Side-chain changes in a minibinder against Gll0097

The surface that this binder covered on Gll0097, a protein from Gloeobacterales, was formed mostly by helices, with a short stretch of loop. It mixed aliphatic and aromatic side chains with polar and charged ones.

The target sequence was: MSDVDRFKQAAGELVAEAAEVLDAYLAIDDRMFSWKNTFGWNDVSPLKPLVQPLIERLLAVSKQIKDLQGAAGELPEEIPEKAPLLGLFKVFANYVESLRFAVQTMGRVLEHIETRRLNGAEFKKTRYESDLLIYKSQIDKYQLYGEQLNTLIRQLR

The starting minibinder, 79 residues long, was: DDDDVDEDDLLFAPPPLSFLMYMAVRELFFLKKNGGDIDDIFKILSSLKILIRRKKRRLNDKSDDDDRFYNFIAKIILN

In silico complex, binder last:
């Protein structure tokens, strides 16, 4: 198996893992604001323990992308796939980092929602609204890098 | 009609439901404040419904609960 083929296989495995984490994240977010519970003060306590494992999976993906970036940087310049691989790993690293920040902020939003339901006197509306704005900003970022990642994946196939 | 190109565009860039709901509420608040008509409101709600159905297909979620949520939210906002 060529070195380029090894990089493509490793990238494909990490892309699949990132996609699985993304889908798990979307499922948590879907339950966080589900209509079934929105007007009945949603109980998000079962969702909170699902967040940290996703953060850990994204951190592991980020470390592996960094390793692949370093190894791909050592490829000879005459290899035509070198520049596309480095571009892919750069965008992929930015994507995974931005998704990890969105997942972390979703965790804080879940804490706010839980506090509002269980201990309304301690609920700090301004902090909740600030974390929602931060969350929106982080969603914008992962979507931007995700569009770039989609383009690069199509180009490498 | 579903568009396979839209699914490819959303592979790693899908908006979460919370973001879709935030955008919908913001647009509806803007229309209410600026005297927007009911046709504009239905256009926003129809676009939201399409995006929610695409997300449910991605997650292999076969429930009709989000369609009922769309109708419930539309009823609250229009009242």
């Amino acid at each position: 198996m060529s070195d380029v083929d090894r990089f493509k296989q490793a990238a494909g495995e990490l892309v699949a893992e990132a996609a699985e984490v993304l889908d798990a994240y979307l499922a948590i977010d879907d339950r966080m604001f589900s209509w079934k519970n929105t007007f009945g003060w949603n109980d998000v306590s079962p969702l909170k323990p699902l967040v940290q494992p996703l953060i850990e999976r994204l951190l592991a993906v980020s470390k592996q992308i960094k390793d692949l970036q370093g190894a791909a940087g050592e490829l000879p310049e005459e290899i035509p796939e070198k520049a596309p691989l480095l571009g892919l790993f750069k965008v992929f690293a930015n994507y995974v980092e931005s998704l990890r920040f969105a997942v972390q902020t979703m965790g804080r939003v879940l804490e706010h929602i839980e506090t509002r339901r269980l201990n309304g006197a301690e609920f700090k509306k301004t902090r909740y609204e600030s974390d929602l704005l931060i969350y929106k900003s982080q969603i914008d970022k992962y979507q931007l890098y995700g569009e770039q990642l989609n383009t690069l994946i199509r180009q490498l196939r | 009609d579903d568009d396979d190109v839209d699914e490819d565009d959303l592979l790693f860039a899908p908006p979460p439901l919370s973001f879709l709901m935030y955008m919908a509420v913001r647009e509806l608040f803007f229309l209410k404040k600026n005297g927007g008509d009911i046709d504009d409101i239905f256009k926003i709600l129809s676009s939201l419904k399409i995006l929610i159905r695409r997300k449910k297909r991605r997650l292999n979620d076969k429930s009709d609960d989000d369609d009922r949520f769309y109708n419930f939210i539309a009823k609250i906002i229009l009242n």

Effects on binding were inferred from computed models of the complex and ratings of their interfaces, so neither structures nor outcomes were measured. Each trial altered the best design so far, initially the starting design, which could not be placed on the target with confidence.

Trial 1, D8I/Y22F, left predicted binding about the same. It removed a charge from the binder's N-terminal loop and a hydroxyl from helix 1, but the placement stayed uncertain and neither change was kept.

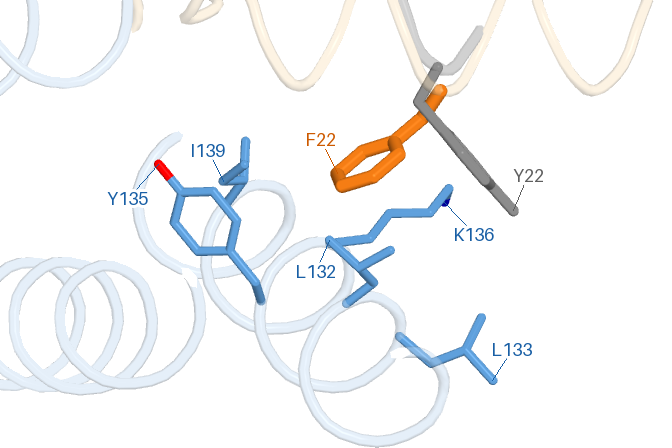
Y22F is shown with the old side chain gray, the new one orange, and target residues including Leu132, Tyr135 and Lys136 blue. Each close-up shows one of several predicted models, with close polar atoms joined by dashes; the text counts only contacts that most of the models share.

Trial 2, L10F/L11F/D65N, came out level in the prediction and was set aside. In the binder's loop, Phe11 only grazed the target's Leu22 and Asn150, while Phe10 found no lasting partner, nor did Asn65 in helix 3. The added rings apparently buried little surface.

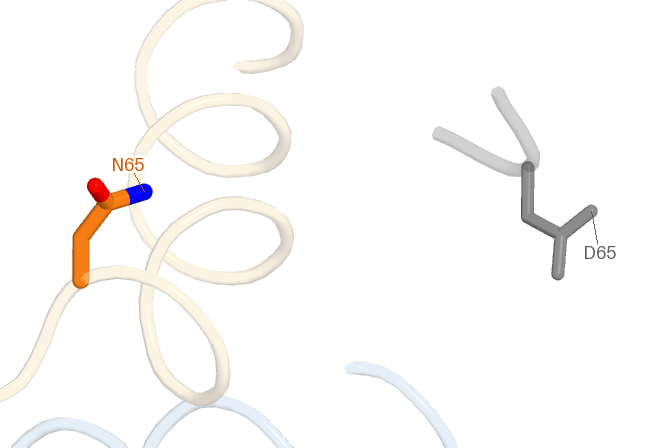
D65N is shown with the old binder laid onto the new pose and no target residue near enough to draw.

In trial 3, A13T/F19D, predicted binding was weaker. The binder gained a branched residue in its loop and traded a ring for a carboxylate in helix 1. Without a reliable pose, no contact could account for the loss.

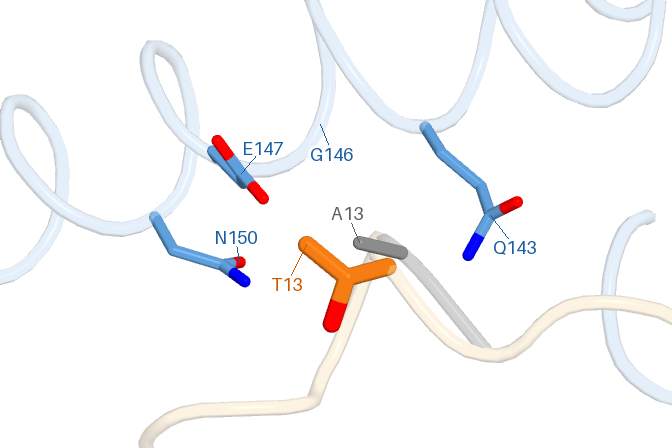
A13T is shown beside target Gln143, Gly146, Glu147 and Asn150.

Trial 4, A13L/R58K/D66A, came out behind in the prediction. It enlarged the same loop residue, swapped basic side chains in helix 2 and removed an acid from helix 3. The binder's position remained unresolved, and so did the cause.

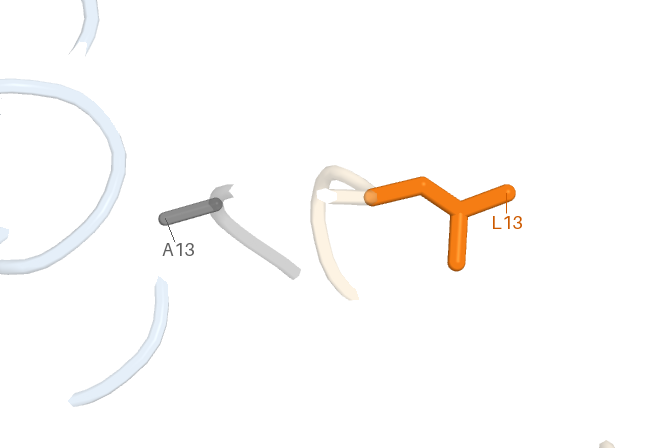
A13L is shown with the old binder overlaid on the new pose and no target residue in range.

Trial 5, F12L/F19Q/F69W, was expected to reduce affinity. It took aromatic rings from the loop and helix 1 and enlarged one in helix 3. Lost hydrophobic surface may have mattered, although the model was too uncertain to tell.

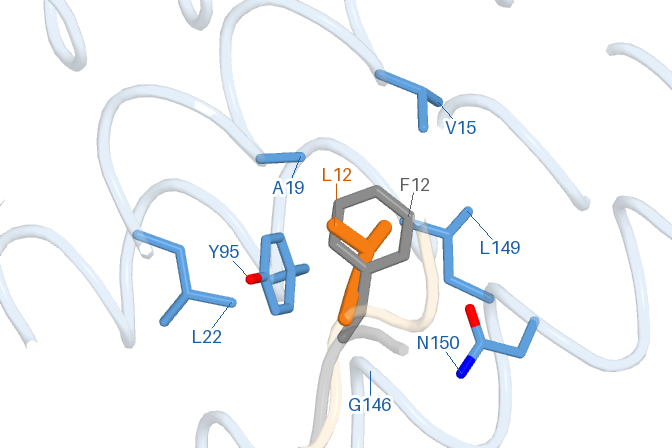
F12L is shown among target residues including Val15, Ala19, Tyr95 and Leu149.

With A13N/I73S in trial 6, predicted binding was weaker. Polar side chains replaced nonpolar ones in the loop and helix 3, and no dependable interface emerged to explain the result.

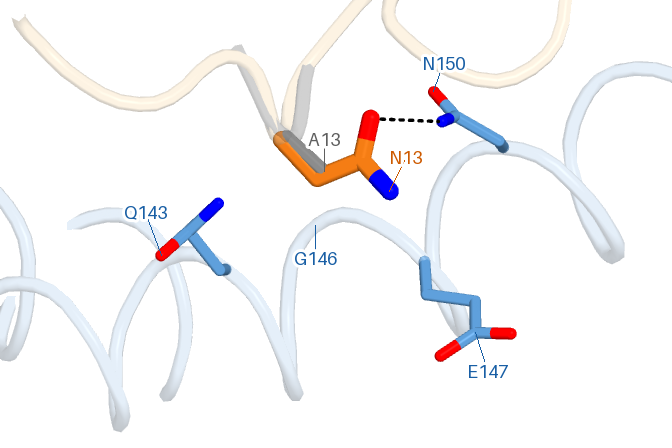
A13N is shown near target Gln143, Gly146, Glu147 and Asn150.

Trial 7, P16L/I73R, fell behind in the prediction. Removing a proline can loosen a loop, and charging a hydrophobic site could have disturbed helix 3, but neither idea could be checked against a trustworthy pose.

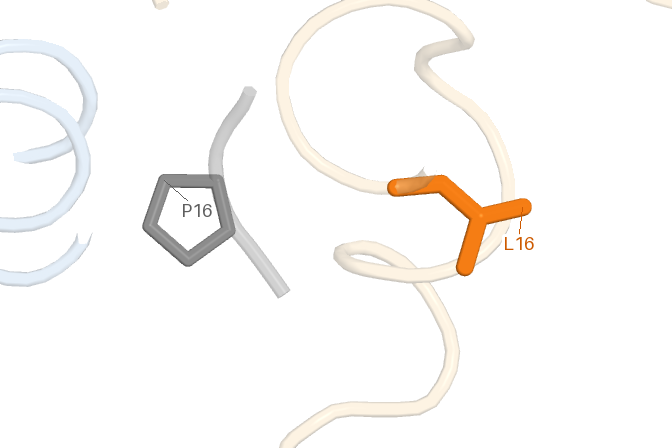
P16L is shown with the old binder superimposed on the new pose and no target residue nearby.

Trial 8, R58S/R68F, was expected to reduce affinity. It removed positive charges from helices 2 and 3 and yielded no interpretable contacts. The starting sequence remained the best design so far.

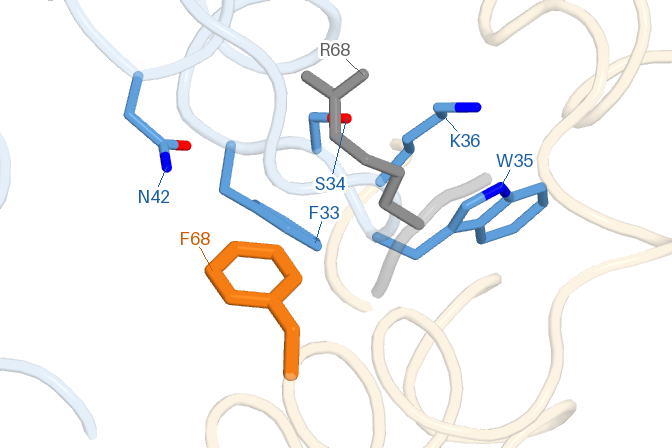
R68F is shown near target Phe33, Ser34 and Trp35, with the old binder laid onto the new pose.

In trial 9, P14R/M21R, predicted binding was far stronger, and both changes were carried forward. The binder now took a defined position. Its loop residue Arg14 lay against the target's Leu22 and Leu26, formed a salt bridge with Asp23 and made a backbone hydrogen bond to Tyr142. Arginine suits such a site because its hydrocarbon stem can cover leucines while its charged tip reaches an acid, and unlike proline it has a backbone NH to donate. The binder's Arg21, in helix 1, had no persistent contact. This pointed to Arg14 as the larger contributor, although the changes were not tested separately.

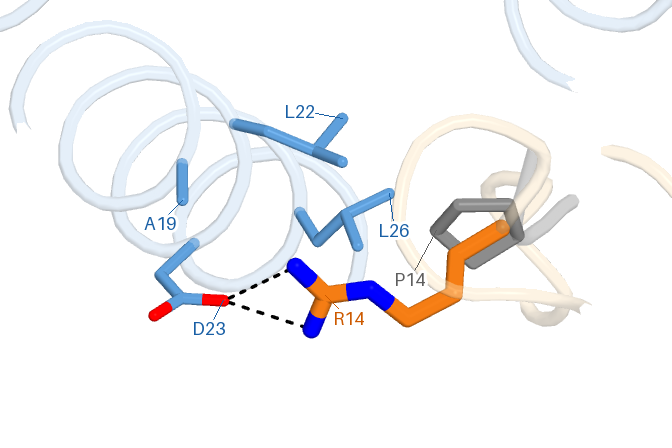
P14R is shown with target Ala19, Leu22, Asp23 and Leu26.

Trial 10, R14L/P15L, came out far behind in the prediction. The binder had held the target through Arg14 and had rested Pro15 on target Gln143, but the variant had no reliable placement. Leucine can neither form a salt bridge nor restrain a backbone as proline does, so either loss could have been responsible.

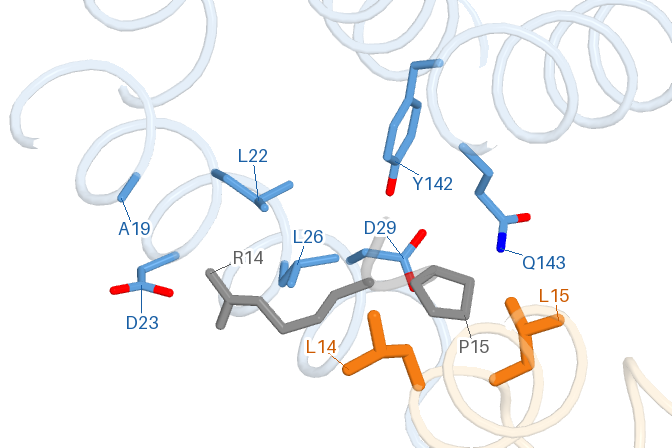
R14L/P15L is shown laid onto the earlier design's pose, near target Leu22, Asp23, Leu26 and Gln143.

Trial 11, L10Y/F12M/A13Y, was expected to enhance affinity greatly and became the best design so far. In the binder's loop, Met12 took over from phenylalanine in the hydrophobic patch formed by target Val15, Ala18, Ala19, Tyr95 and Leu149. Binder Tyr13 kept alanine's contacts with target Gln143 and Glu147 and added Gly146, whereas Tyr10 lost leucine's backbone hydrogen bond to target Asn150.

The interface also shifted elsewhere. Binder Leu17 and Ser18 gained backbone hydrogen bonds to target Asp29, a favorable arrangement for an acid at the start of a helix, and binder Leu11 moved from target Asn150 to Ala19. Binder Phe19 left target Leu132, and binder Lys55 lost its salt bridge to target Asp30. This trial alone could not apportion the gain.

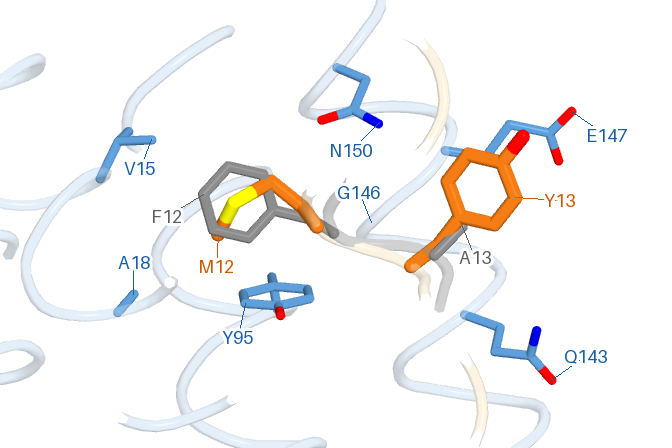
F12M/A13Y is shown with target residues including Val15, Tyr95, Gln143 and Glu147.

Trial 12, M12F/Y13A, made predicted binding much weaker. Binder Phe12 touched more of the target than methionine had, reaching Gly146 and Ile153, but Ala13 packed only against target Glu147. The hydrogen bonds from binder Leu17 and Ser18 to target Asp29 disappeared. The rigid ring may have filled its own site at the expense of the fit farther along the chain.

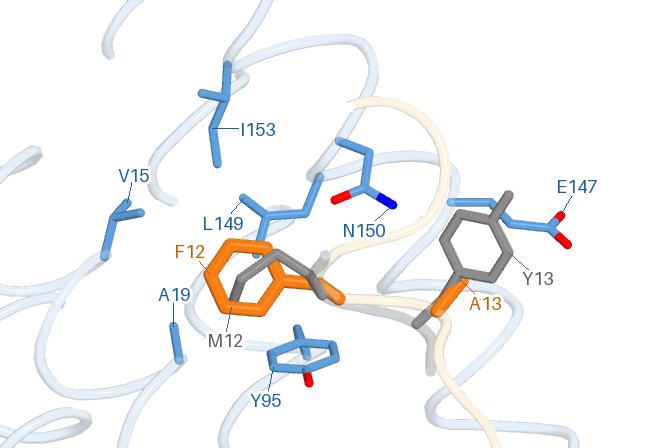
M12F/Y13A is shown with target residues including Val15, Tyr95, Glu147 and Ile153.

Trial 13, D9E/Y10L, left expected affinity essentially unchanged and was not retained. Where the binder's Asp9 had lacked a steady partner, Glu9 formed a salt bridge with target Arg154 and a backbone hydrogen bond to Asn150. Binder Leu10, like tyrosine, merely brushed that asparagine. The new polar contacts may have done little more than replace interactions with water.

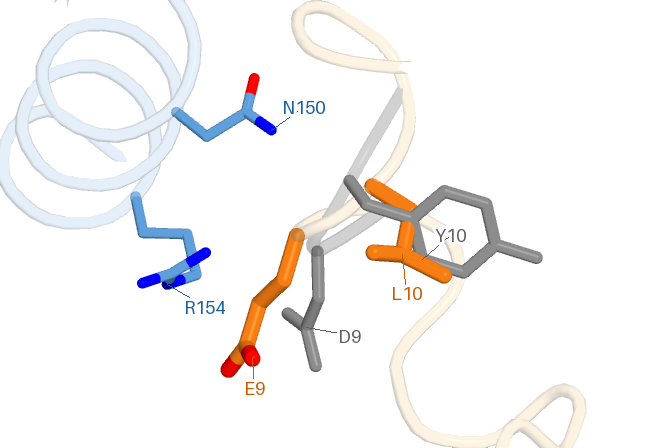
D9E/Y10L is shown beside target Asn150 and Arg154.

Trial 14, R21M/K55R, fell far behind in the prediction. In the best design so far, Arg21 had come to hydrogen-bond to the backbone of target Phe33 and lie against Trp35, while Lys55 in binder helix 2 scarcely reached target Asp30. The variant lost its defined pose. Methionine cannot supply arginine's side-chain hydrogen bond, making R21M the likelier cause, though K55R could have contributed.

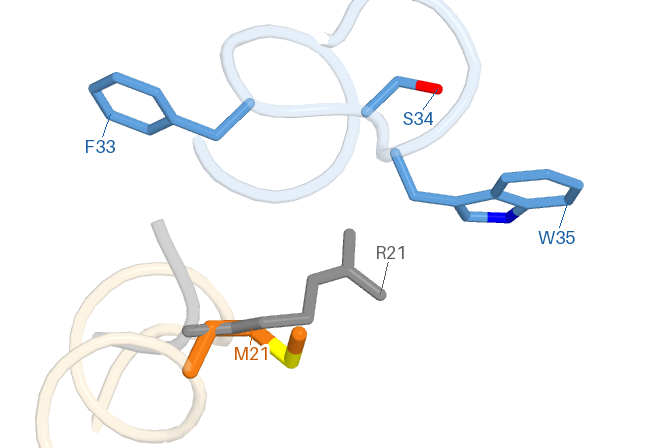
R21M is shown beside target Phe33, Ser34 and Trp35.

Trial 16 aside for a moment, trial 15, P16S/F19Y, was expected to reduce affinity sharply. Binder Pro16 had nestled among target Tyr25, Leu26, Asp29 and Ile139, and binder Phe19 among Phe33, Tyr135, Lys136 and Ile139. Afterward no pose was dependable. Both changes brought hydroxyls to largely nonpolar sites, where burial without a hydrogen-bond partner would probably be costly.

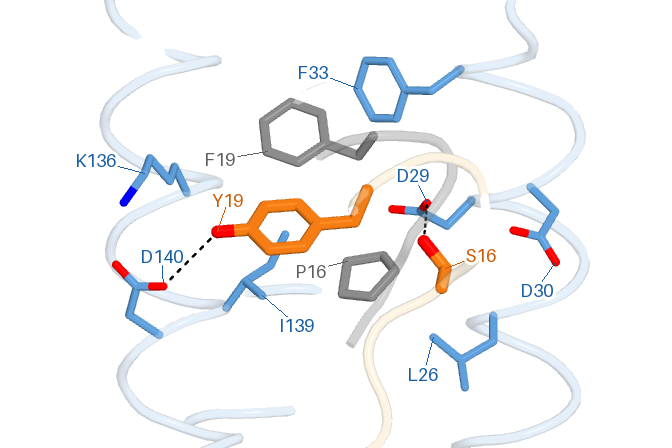
P16S/F19Y is shown with target residues including Leu26, Asp29, Phe33 and Ile139.

With L11G/M12F/K55R in trial 16, predicted binding was far weaker. Binder Gly11 lost leucine's packing on target Ala19, and Arg55 only skimmed target Gln143. Phe12 again reached target Ile153, and again other contacts suffered: binder Tyr13 stopped packing on target Gln143 and Gly146, and Arg14 left target Leu22. New contacts from binder Asp9 and Tyr10 did not compensate. Phenylalanine's bulk, glycine's flexibility or both may have unseated the loop.

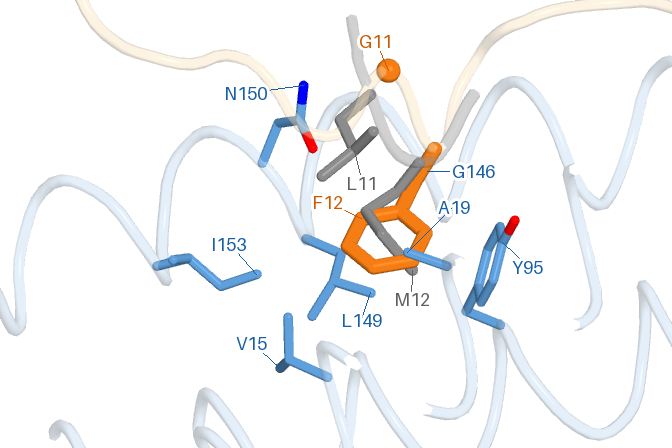
L11G/M12F is shown with target residues including Val15, Ala19, Tyr95 and Ile153.

Trial 17, F19N/K55D/F72L, came out far behind in the prediction. It removed the binder's well-packed Phe19 ring, put an acid near target Asp30, and shrank the helix 3 residue that had leaned on target Phe39. Any of these could have contributed to the loss of a credible pose.

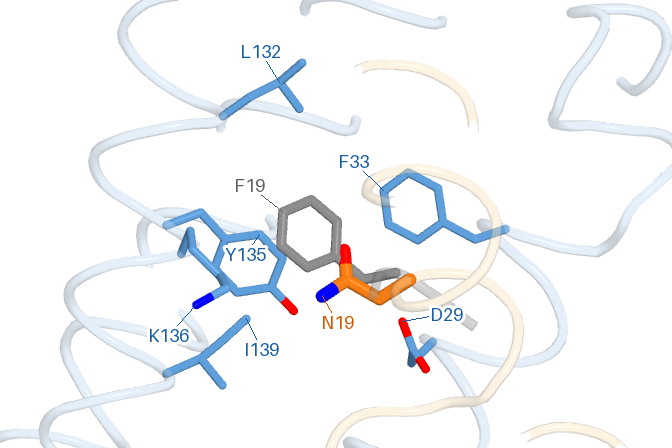
F19N is shown laid onto the earlier design's pose, near target Phe33, Tyr135, Lys136 and Ile139.

Trial 18, D6Y/F19W, was expected to reduce affinity greatly. The variant could not be placed with confidence. Because Asp6 in the binder's loop had made no lasting contact, the simpler inference was that tryptophan was too large for the site Phe19 had occupied.

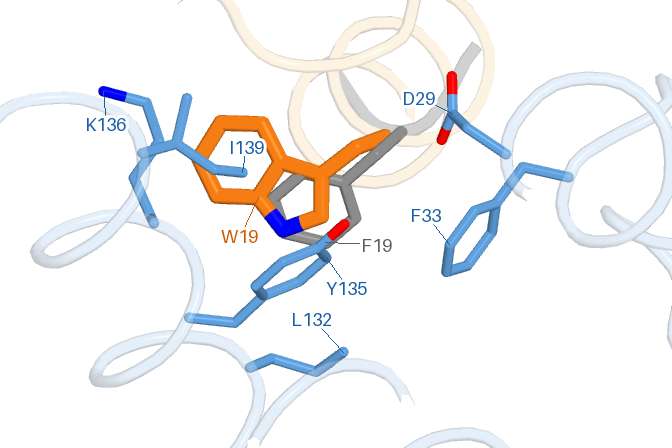
F19W is shown overlaid on the earlier design's pose, near target Phe33, Tyr135, Lys136 and Ile139.

Trial 19, Y10L/Y13A, came out ahead in the prediction and was kept. Binder Leu10 and Met12 gained backbone hydrogen bonds to target Asn150, although Leu11 no longer packed on target Ala19. Binder Ala13 preserved tyrosine's contacts with target Gln143, Gly146 and Glu147. The rings thus seemed dispensable, and smaller side chains may have let the backbone settle closer.

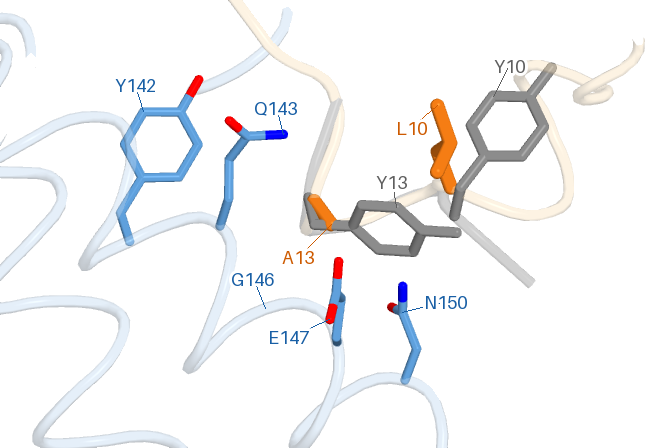
Y10L/Y13A is shown with target Tyr142, Gln143, Gly146, Glu147 and Asn150.

The design from trial 19 was the best overall: DDDDVDEDDLLMARPPLSFLRYMAVRELFFLKKNGGDIDDIFKILSSLKILIRRKKRRLNDKSDDDDRFYNFIAKIILN

Its interface was modelled with confidence, and its predicted binding was far stronger than at the start, from which it differed only by F12M/P14R/M21R. It differed from the trial 9 design by F12M alone, which isolated methionine as a predicted improvement over phenylalanine.

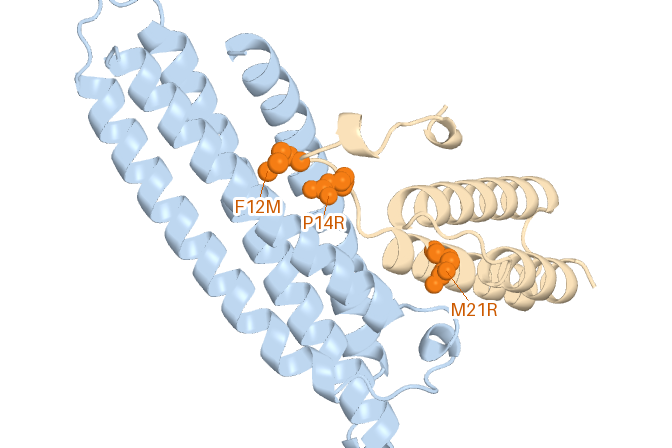
The final complex is shown with the target pale blue, the binder pale orange and the side chains that differ from the start as orange spheres.

Against this target, the predictions favored a binder loop with flexible, hydrophobic methionine at position 12 for the patch around target Tyr95, a small alanine at 13, and arginine at 14 to cross target Leu22 and Leu26 and pair with Asp23. They favored keeping the binder's Pro15 and Pro16, followed by a helix whose first backbone groups met target Asp29, with phenylalanine at 19 and arginine at 21. Farther along, binder Tyr22, Met23 and Arg26 covered target Leu132, with Arg26 also pairing with target Glu129, while binder Phe69 and Phe72 lay on target Trp35 and Phe39 respectively.

The predictions disfavored phenylalanine at binder position 12. They also disfavored variants that lost Arg14, Arg21 or the prolines at 15 and 16, or that put a polar or larger residue at 19, although those changes always came with others. Extra aromatic bulk at 10 and 13 was unnecessary, and added contacts at one position brought no predicted benefit when the rest of the interface loosened.